Fitting a minibinder to GTP cyclohydrolase I

The surface we are looking at belongs to GTP cyclohydrolase I from Lactobacillaceae. It offers the edge of a strand, a helical stretch beside it, and a mix of aromatic, aliphatic and polar side chains. Across it lies a minibinder of 79 residues. All the structures and effects on binding here are computed, not measured.

Here is the target: MFQAGYGRYATYGVIAVLPGEIIDSIWHIIDRNLQGVVPLQNMLNFNLGEKEGKLTITFTEADNAAIKITFDLPYSWNEEFPKEVLAYDDGRSQTILLPSEAS

And here is the starting binder: LNLPGRVPLRLALVLGEAIRYIIDDSDAPEAEKRGFADRVERAWMAGDWRRVRREALRMLRKHRDDARMRRILRRLEAQ

Predicted structure:
Amino acid sequence: MFQAGYGRYATYGVIAVLPGEIIDSIWHIIDRNLQGVVPLQNMLNFNLGEKEGKLTITFTEADNAAIKITFDLPYSWNEEFPKEVLAYDDGRSQTILLPSEAS
Amino acid sequence: LNLPGRVPLRLALVLGEAIRYIIDDSDAPEAEKRGFADRVERAWMAGDWRRVRREALRMLRKHRDDARMRRILRRLEAQ
Repeated sequence: MFQAGYGRYATYGVIAVLPGEIIDSIWHIIDRNLQGVVPLQNMLNFNLGEKEGKLTITFTEADNAAIKITFDLPYSWNEEFPKEVLAYDDGRSQTILLPSEAS
Repeated sequence: LNLPGRVPLRLALVLGEAIRYIIDDSDAPEAEKRGFADRVERAWMAGDWRRVRREALRMLRKHRDDARMRRILRRLEAQ
């Protein structure tokens, strides 16, 4: 799941609430920090939080609650950021979206 | 899984930057900004990325010309 080279997409909901550099950081985390390190399922969860005024992103997966990996990012926290963002791979393409958009 | 309207990532990032510039930084009248925001949201939710692109291009070409606008315009036209 989430192999590079497949088509990648974004929803309006995500674009409307996250700067492009943070969206790019999520894909970079998938490609560089997660791929080949943990088994990736079809749906990835990214929780956005704050630590000392800076953004953190915590990776989790519904099928493996023991896997929880937090990344400290250099971007300032913005209280308008969503608390959670999803990445979904349907085997043909990969989409970043909001939880409210997944149902 | 039923996904909402979505746009290829590379185009979506350029469109997002264009939309933010038009709404936040351009000299367009506020009413025009609101109309633009409504139209692009509806088009994006419908998956009509060509309409989103066309609306963004129209606004960028119509309103104040600066170096940032020209850079965004070039990137969007290349898509």

Each trial makes a few swaps in the best binder so far, which we call the template.

We begin with leucine 3 to tyrosine, arginine 6 to leucine and leucine 9 to isoleucine, and this variant is predicted to be a far worse binder than the template. In the template, Leu3 rests on target Tyr88, Arg6 hydrogen-bonds to target Ser93 and Thr95, and Leu9 lies against target Arg8 and Trp27. Leucine cannot make arginine's side-chain hydrogen bonds, which may matter, but the variant has no reliable placement for us to inspect.

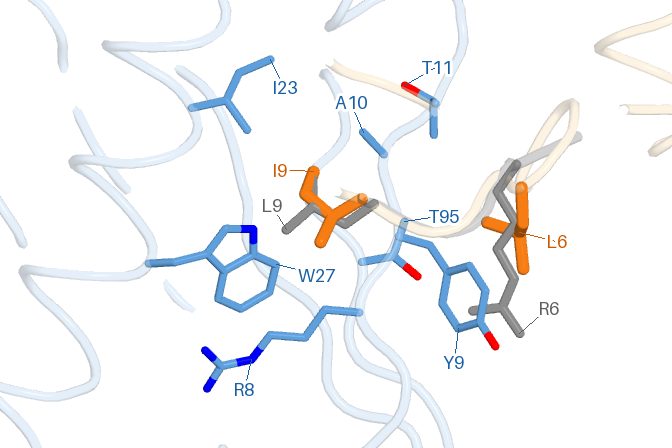
Leucine 9 to isoleucine and arginine 6 to leucine, with old side chains gray, new ones orange, and target residues including Tyr9, Trp27 and Thr95 blue. Each close-up shows one of several predicted models, with close polar atoms joined by dashes; the description keeps to bonds found in a majority of the models.

Next comes the binder carrying leucine 9 to isoleucine, isoleucine 19 to valine and arginine 20 to tyrosine, which falls far below the template in predicted binding. The template's Ile19 only grazes target Tyr12, whereas its Arg20 hydrogen-bonds to the target backbone at Ile15 and Leu18. Tyrosine probably cannot reproduce those bonds, though with the pose uncertain, the cause stays open.

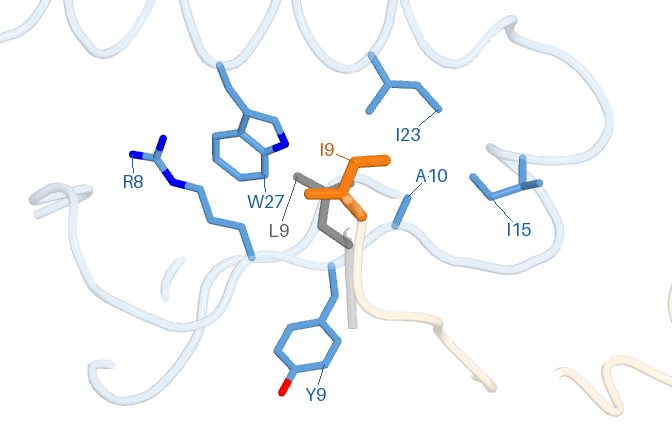
Leucine 9 to isoleucine, near target Arg8, Ile23 and Trp27.

If the binder takes asparagine 2 to alanine and arginine 6 to valine, its complex is expected to form far less readily. Binder position 2 hardly meets target Glu101 either way. Val6, however, loses the hydrogen bonds to target Ser93 and Thr95 and only brushes Tyr9. The likely lesson is that this site needs both arginine's reach and its polar tip.

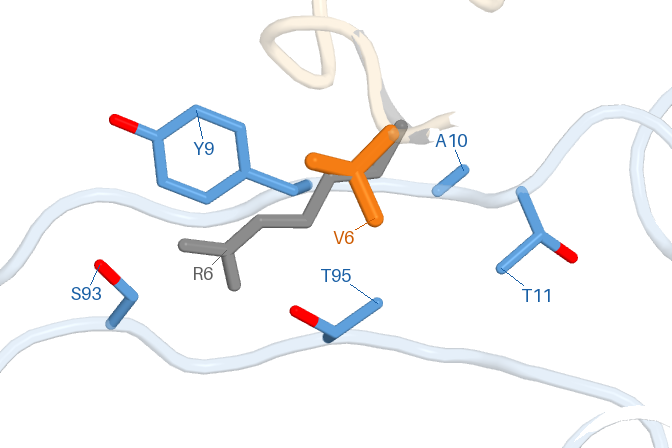
Arginine 6 to valine, near target Tyr9, Ser93 and Thr95.

Grafting proline 4 to glycine and proline 8 to leucine onto the template greatly loosens its modelled grip. The binder's Pro4 ordinarily sits against target Thr11 and Glu101, and its Pro8 against target Tyr9. Removing both prolines may leave the binder's short strand and the loop before it too flexible, but there is no dependable structure to confirm this.

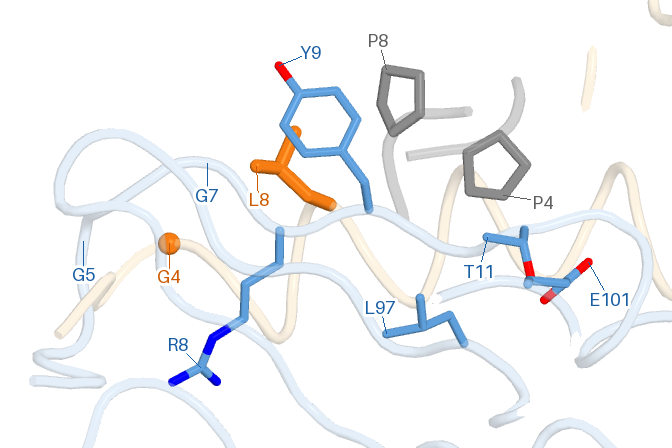
Proline 4 to glycine and proline 8 to leucine, laid onto the template's pose near target Tyr9, Thr11 and Glu101.

The variant with valine 7 to glycine, leucine 9 to alanine and leucine 13 to glycine is predicted to bind far worse than the template. The template's Val7 and Leu9 pair, backbone to backbone, with target Ala10 and Arg8, while its Leu13 covers target Gly20 and Ile23. With all three trimmed, the binder shifts, and its Arg10 pairs with target Ala10 instead. Side chains seemingly help hold the strand in register.

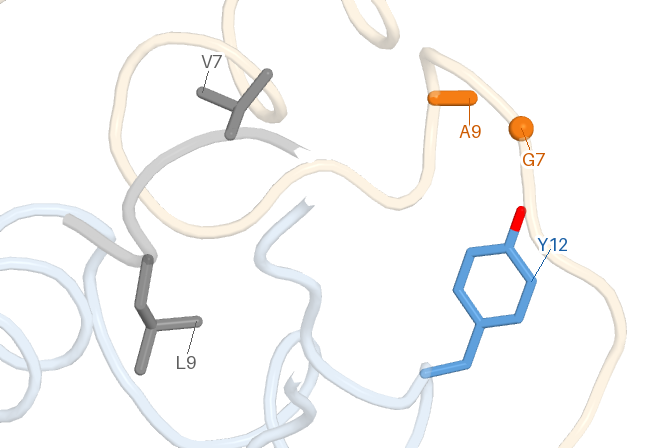
Leucine 9 to alanine and valine 7 to glycine near target Tyr12, with the old binder laid onto the new pose.

Now consider the binder carrying proline 4 to asparagine, valine 7 to alanine and leucine 13 to phenylalanine, which outperforms the template in predicted binding. Its Asn4 makes no lasting contact, and its Ala7 keeps the backbone bond to target Ala10. On the first helix, the larger Phe13 extends across target Gly20 and Ile23 to Asp24. Binder Arg10 gains a salt bridge to that aspartate, and binder Arg20 settles against target Ala16 and Leu18. Fuller coverage of the target helix may explain the gain, though no swap is tested alone. All three carry forward into the new template.

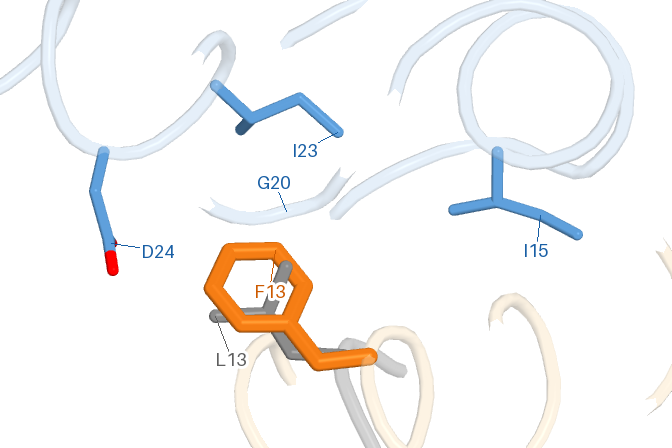
Leucine 13 to phenylalanine, near target Gly20, Ile23 and Asp24.

If this template undergoes leucine 3 to phenylalanine and arginine 20 to glutamate, the complex is expected to form far less readily. Binder Phe3 adds a contact with target Leu97, but Glu20 gives up arginine's hold on target Ile15, Ala16, Leu18 and Pro19. Glutamate cannot donate hydrogen bonds to backbone carbonyls, a plausible reason for the loss.

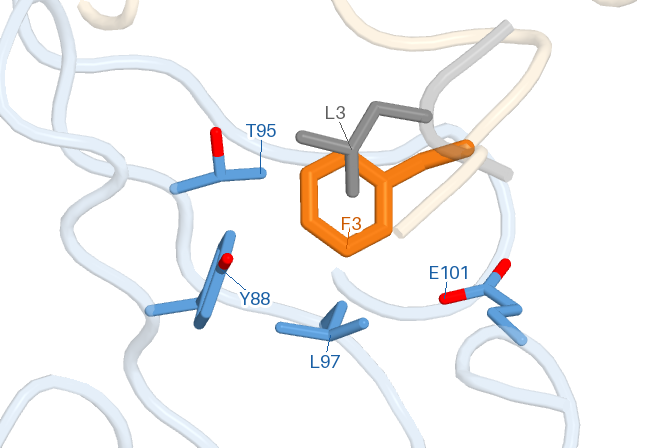
Leucine 3 to phenylalanine, near target Tyr88, Thr95, Leu97 and Glu101.

Putting leucine 3 to phenylalanine and glutamate 41 to aspartate into the template sharply weakens its computed grip. Binder Phe3 again reaches target Leu97. On the binder's second helix, the shorter Asp41 no longer rests on target Tyr12, and binder Arg20 loses some packing too. Lost reach could be responsible, but so could the phenylalanine shared with the previous trial.

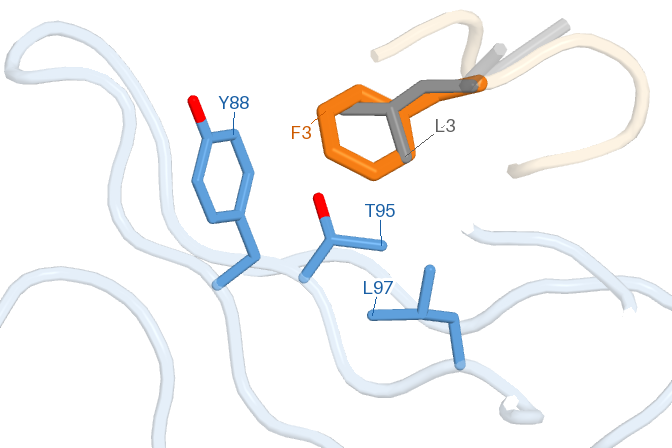
Leucine 3 to phenylalanine, beside target Tyr88, Thr95 and Leu97.

With arginine 6 to threonine and arginine 20 to tryptophan, we get a far worse predicted binder than the template. No trustworthy pose emerges. One arginine bonded to target Ser93 and Thr95 and the other to the target backbone at Ile15 and Leu18, so two polar anchors are probably lost at once.

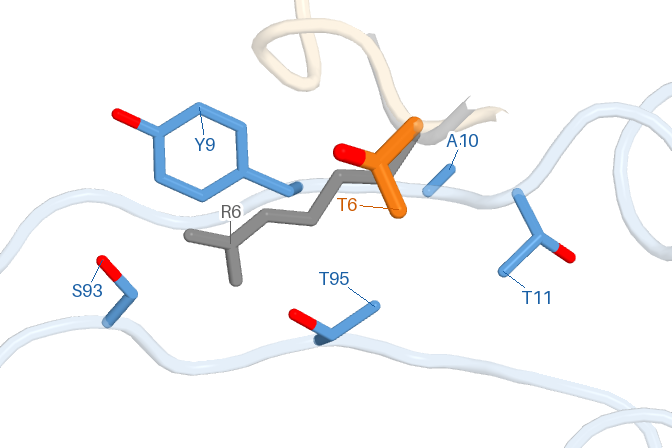
Arginine 6 to threonine, near target Tyr9, Ser93 and Thr95.

Here is the binder carrying phenylalanine 13 to histidine and glutamate 41 to tyrosine, which surpasses the template in modelled binding. Its His13 keeps a ring against target Gly20, Ile23 and Asp24 and adds a hydrogen bond to that aspartate, although binder Arg10 loses its salt bridge. Binder Tyr41 now meets target Tyr12 with an aromatic side chain, and binder Gly5 gains a backbone bond to the same residue. Either swap could supply the benefit, and both join the template.

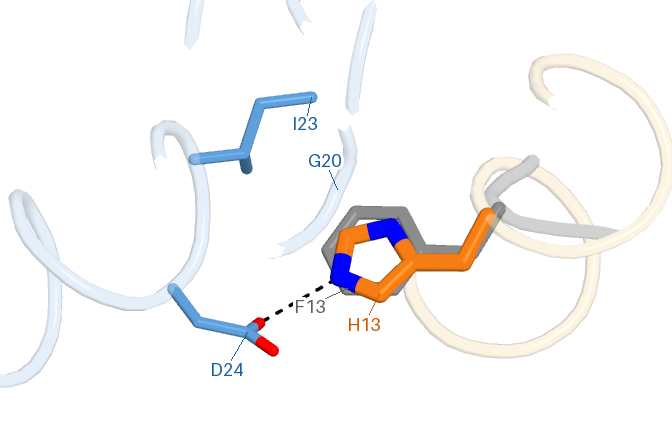
Phenylalanine 13 to histidine, near target Gly20, Ile23 and Asp24.

If we apply alanine 7 to valine, alanine 12 to phenylalanine and aspartate 24 to valine, the complex is predicted to form far less readily. The binder's own Asp24 lies near target Glu80, so removing it should ease repulsion, yet the variant cannot be placed with confidence. Since valine at position 7 paired with target Ala10 earlier, suspicion falls on binder Phe12, which may crowd target Ala10 and Ile15 where alanine only skimmed them.

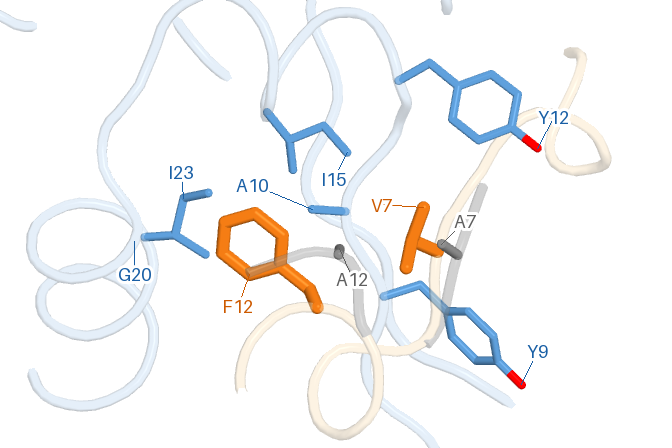
Alanine 7 to valine and alanine 12 to phenylalanine, near target Tyr9, Ala10 and Ile15.

Grafting on leucine 1 to isoleucine, leucine 3 to tyrosine and histidine 13 to serine greatly loosens the template's predicted grip. Both binder leucines lean on target Tyr88, and the replacements change the shape presented there. Serine is also probably too small to span target Gly20, Ile23 and Asp24. Without a settled pose, we cannot separate these effects.

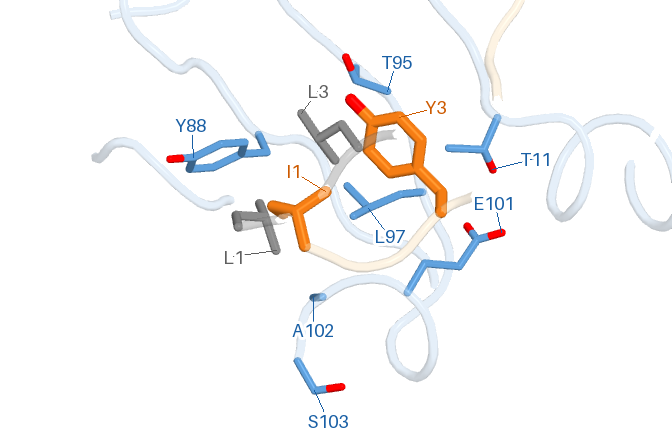
Leucine 1 to isoleucine and leucine 3 to tyrosine, near target Tyr88, Thr95 and Ala102.

The variant with leucine 9 to alanine, histidine 13 to glycine and arginine 34 to glutamine is computed to be a far poorer binder than the template. Its Ala9 keeps the backbone bond to target Arg8 but loses Trp27, and its Gly13 surrenders the packing and the hydrogen bond to target Asp24. Binder Arg20 also loses its bond to target Leu18. Binder position 34 makes no stable contact either way, so the missing bulk on the first helix is the likelier cause.

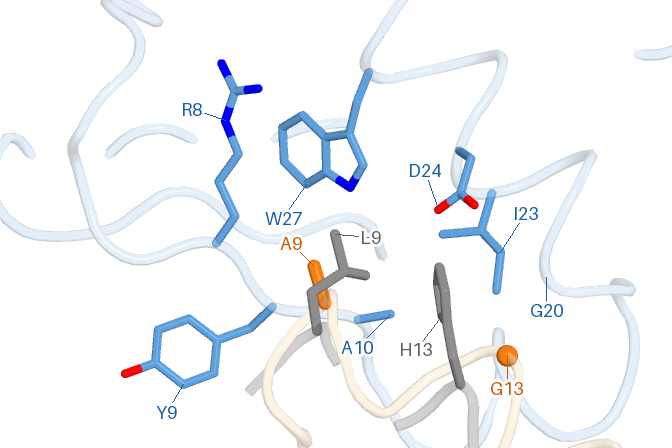
Leucine 9 to alanine and histidine 13 to glycine, near target Arg8, Asp24 and Trp27.

Now take the binder carrying leucine 1 to tyrosine and isoleucine 19 to valine, which greatly underperforms the template in predicted binding. The template's Leu1 touches target Tyr88 and Ala102, where tyrosine may fit poorly. Its Ile19 scarcely reaches the target and might instead support the binder's fold. The pose is unreliable, so contacts cannot settle the question.

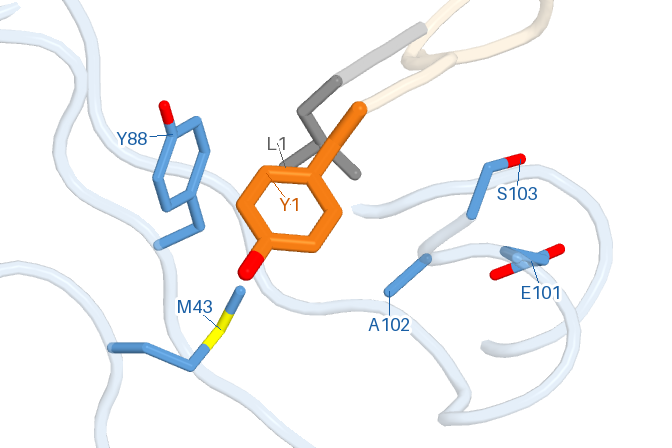
Leucine 1 to tyrosine, near target Met43, Tyr88 and Ala102.

If the binder undergoes arginine 6 to tyrosine and histidine 13 to leucine, its complex is expected to form much less readily. Binder Tyr6 still lies against target Tyr9 and Thr11 but makes no hydrogen bonds to Ser93 or Thr95. Binder Leu13 retains only target Ile23. Packing alone appears to be a poor substitute for packing combined with hydrogen bonds.

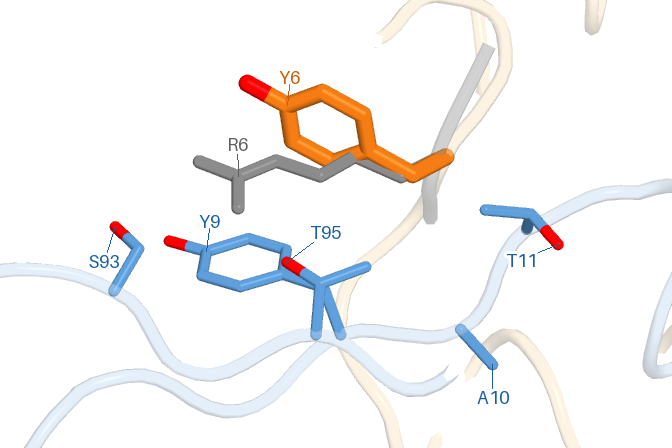
Arginine 6 to tyrosine, near target Tyr9, Thr11, Ser93 and Thr95.

Adding arginine 6 to glycine and alanine 12 to glutamate to the template severely weakens its modelled grip. Glycine removes the side chain that reached target Ser93 and Thr95, while glutamate brings charge toward the target's nonpolar Ala10 and Ile15. Either could hurt, and no credible pose tells us which.

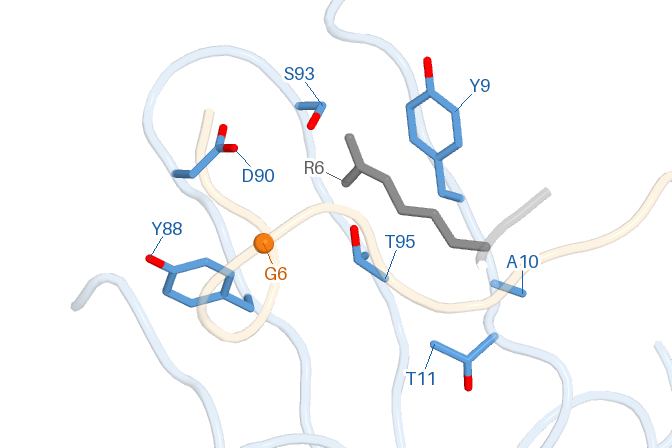
Arginine 6 to glycine, laid onto the template's pose near target Tyr9, Ser93 and Thr95.

The best design overall is therefore the one from the tenth trial: LNLNGRAPLRLAHVLGEAIRYIIDDSDAPEAEKRGFADRVYRAWMAGDWRRVRREALRMLRKHRDDARMRRILRRLEAQ

It differs from the start at Asn4, Ala7, His13 and Tyr41. It is predicted to bind far better, through a confidently modelled interface.

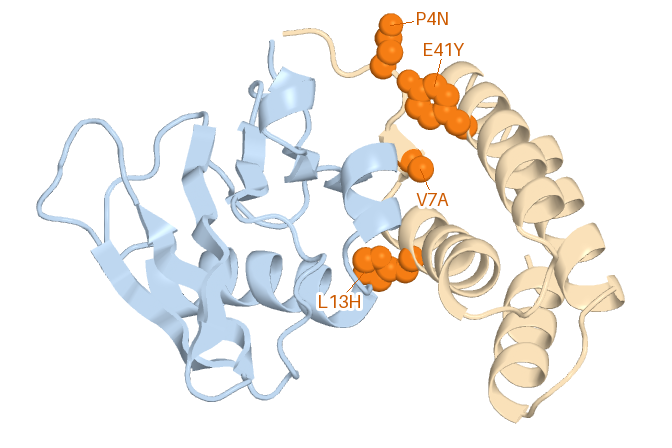
The whole final complex, with the target pale blue, the binder pale orange, and side chains that differ from the start as orange spheres.

So what does this target want? The predictions favor a binder whose backbone at positions 5, 7 and 9 pairs with target Tyr12, Ala10 and Arg8. They favor two arginines, one at position 6 reaching target Ser93 and Thr95, and one at position 20 bonding to the target backbone at Ile15 and Leu18. Position 13 does best with a ring that covers target Gly20 and Ile23 and can hydrogen-bond to Asp24. Around these, the preferred binder sets Leu1 and Leu3 on target Tyr88, Pro8 on target Tyr9 and Leu9 on target Trp27, with Tyr41 and the never-varied Trp44 against target Tyr12.

The predictions argue against replacing either arginine, shrinking binder positions 9, 13 or 41, adding bulk or charge at 12, or putting aromatic rings at 1 or 3. Because the swaps always come in groups, each of these single-position preferences remains an inference.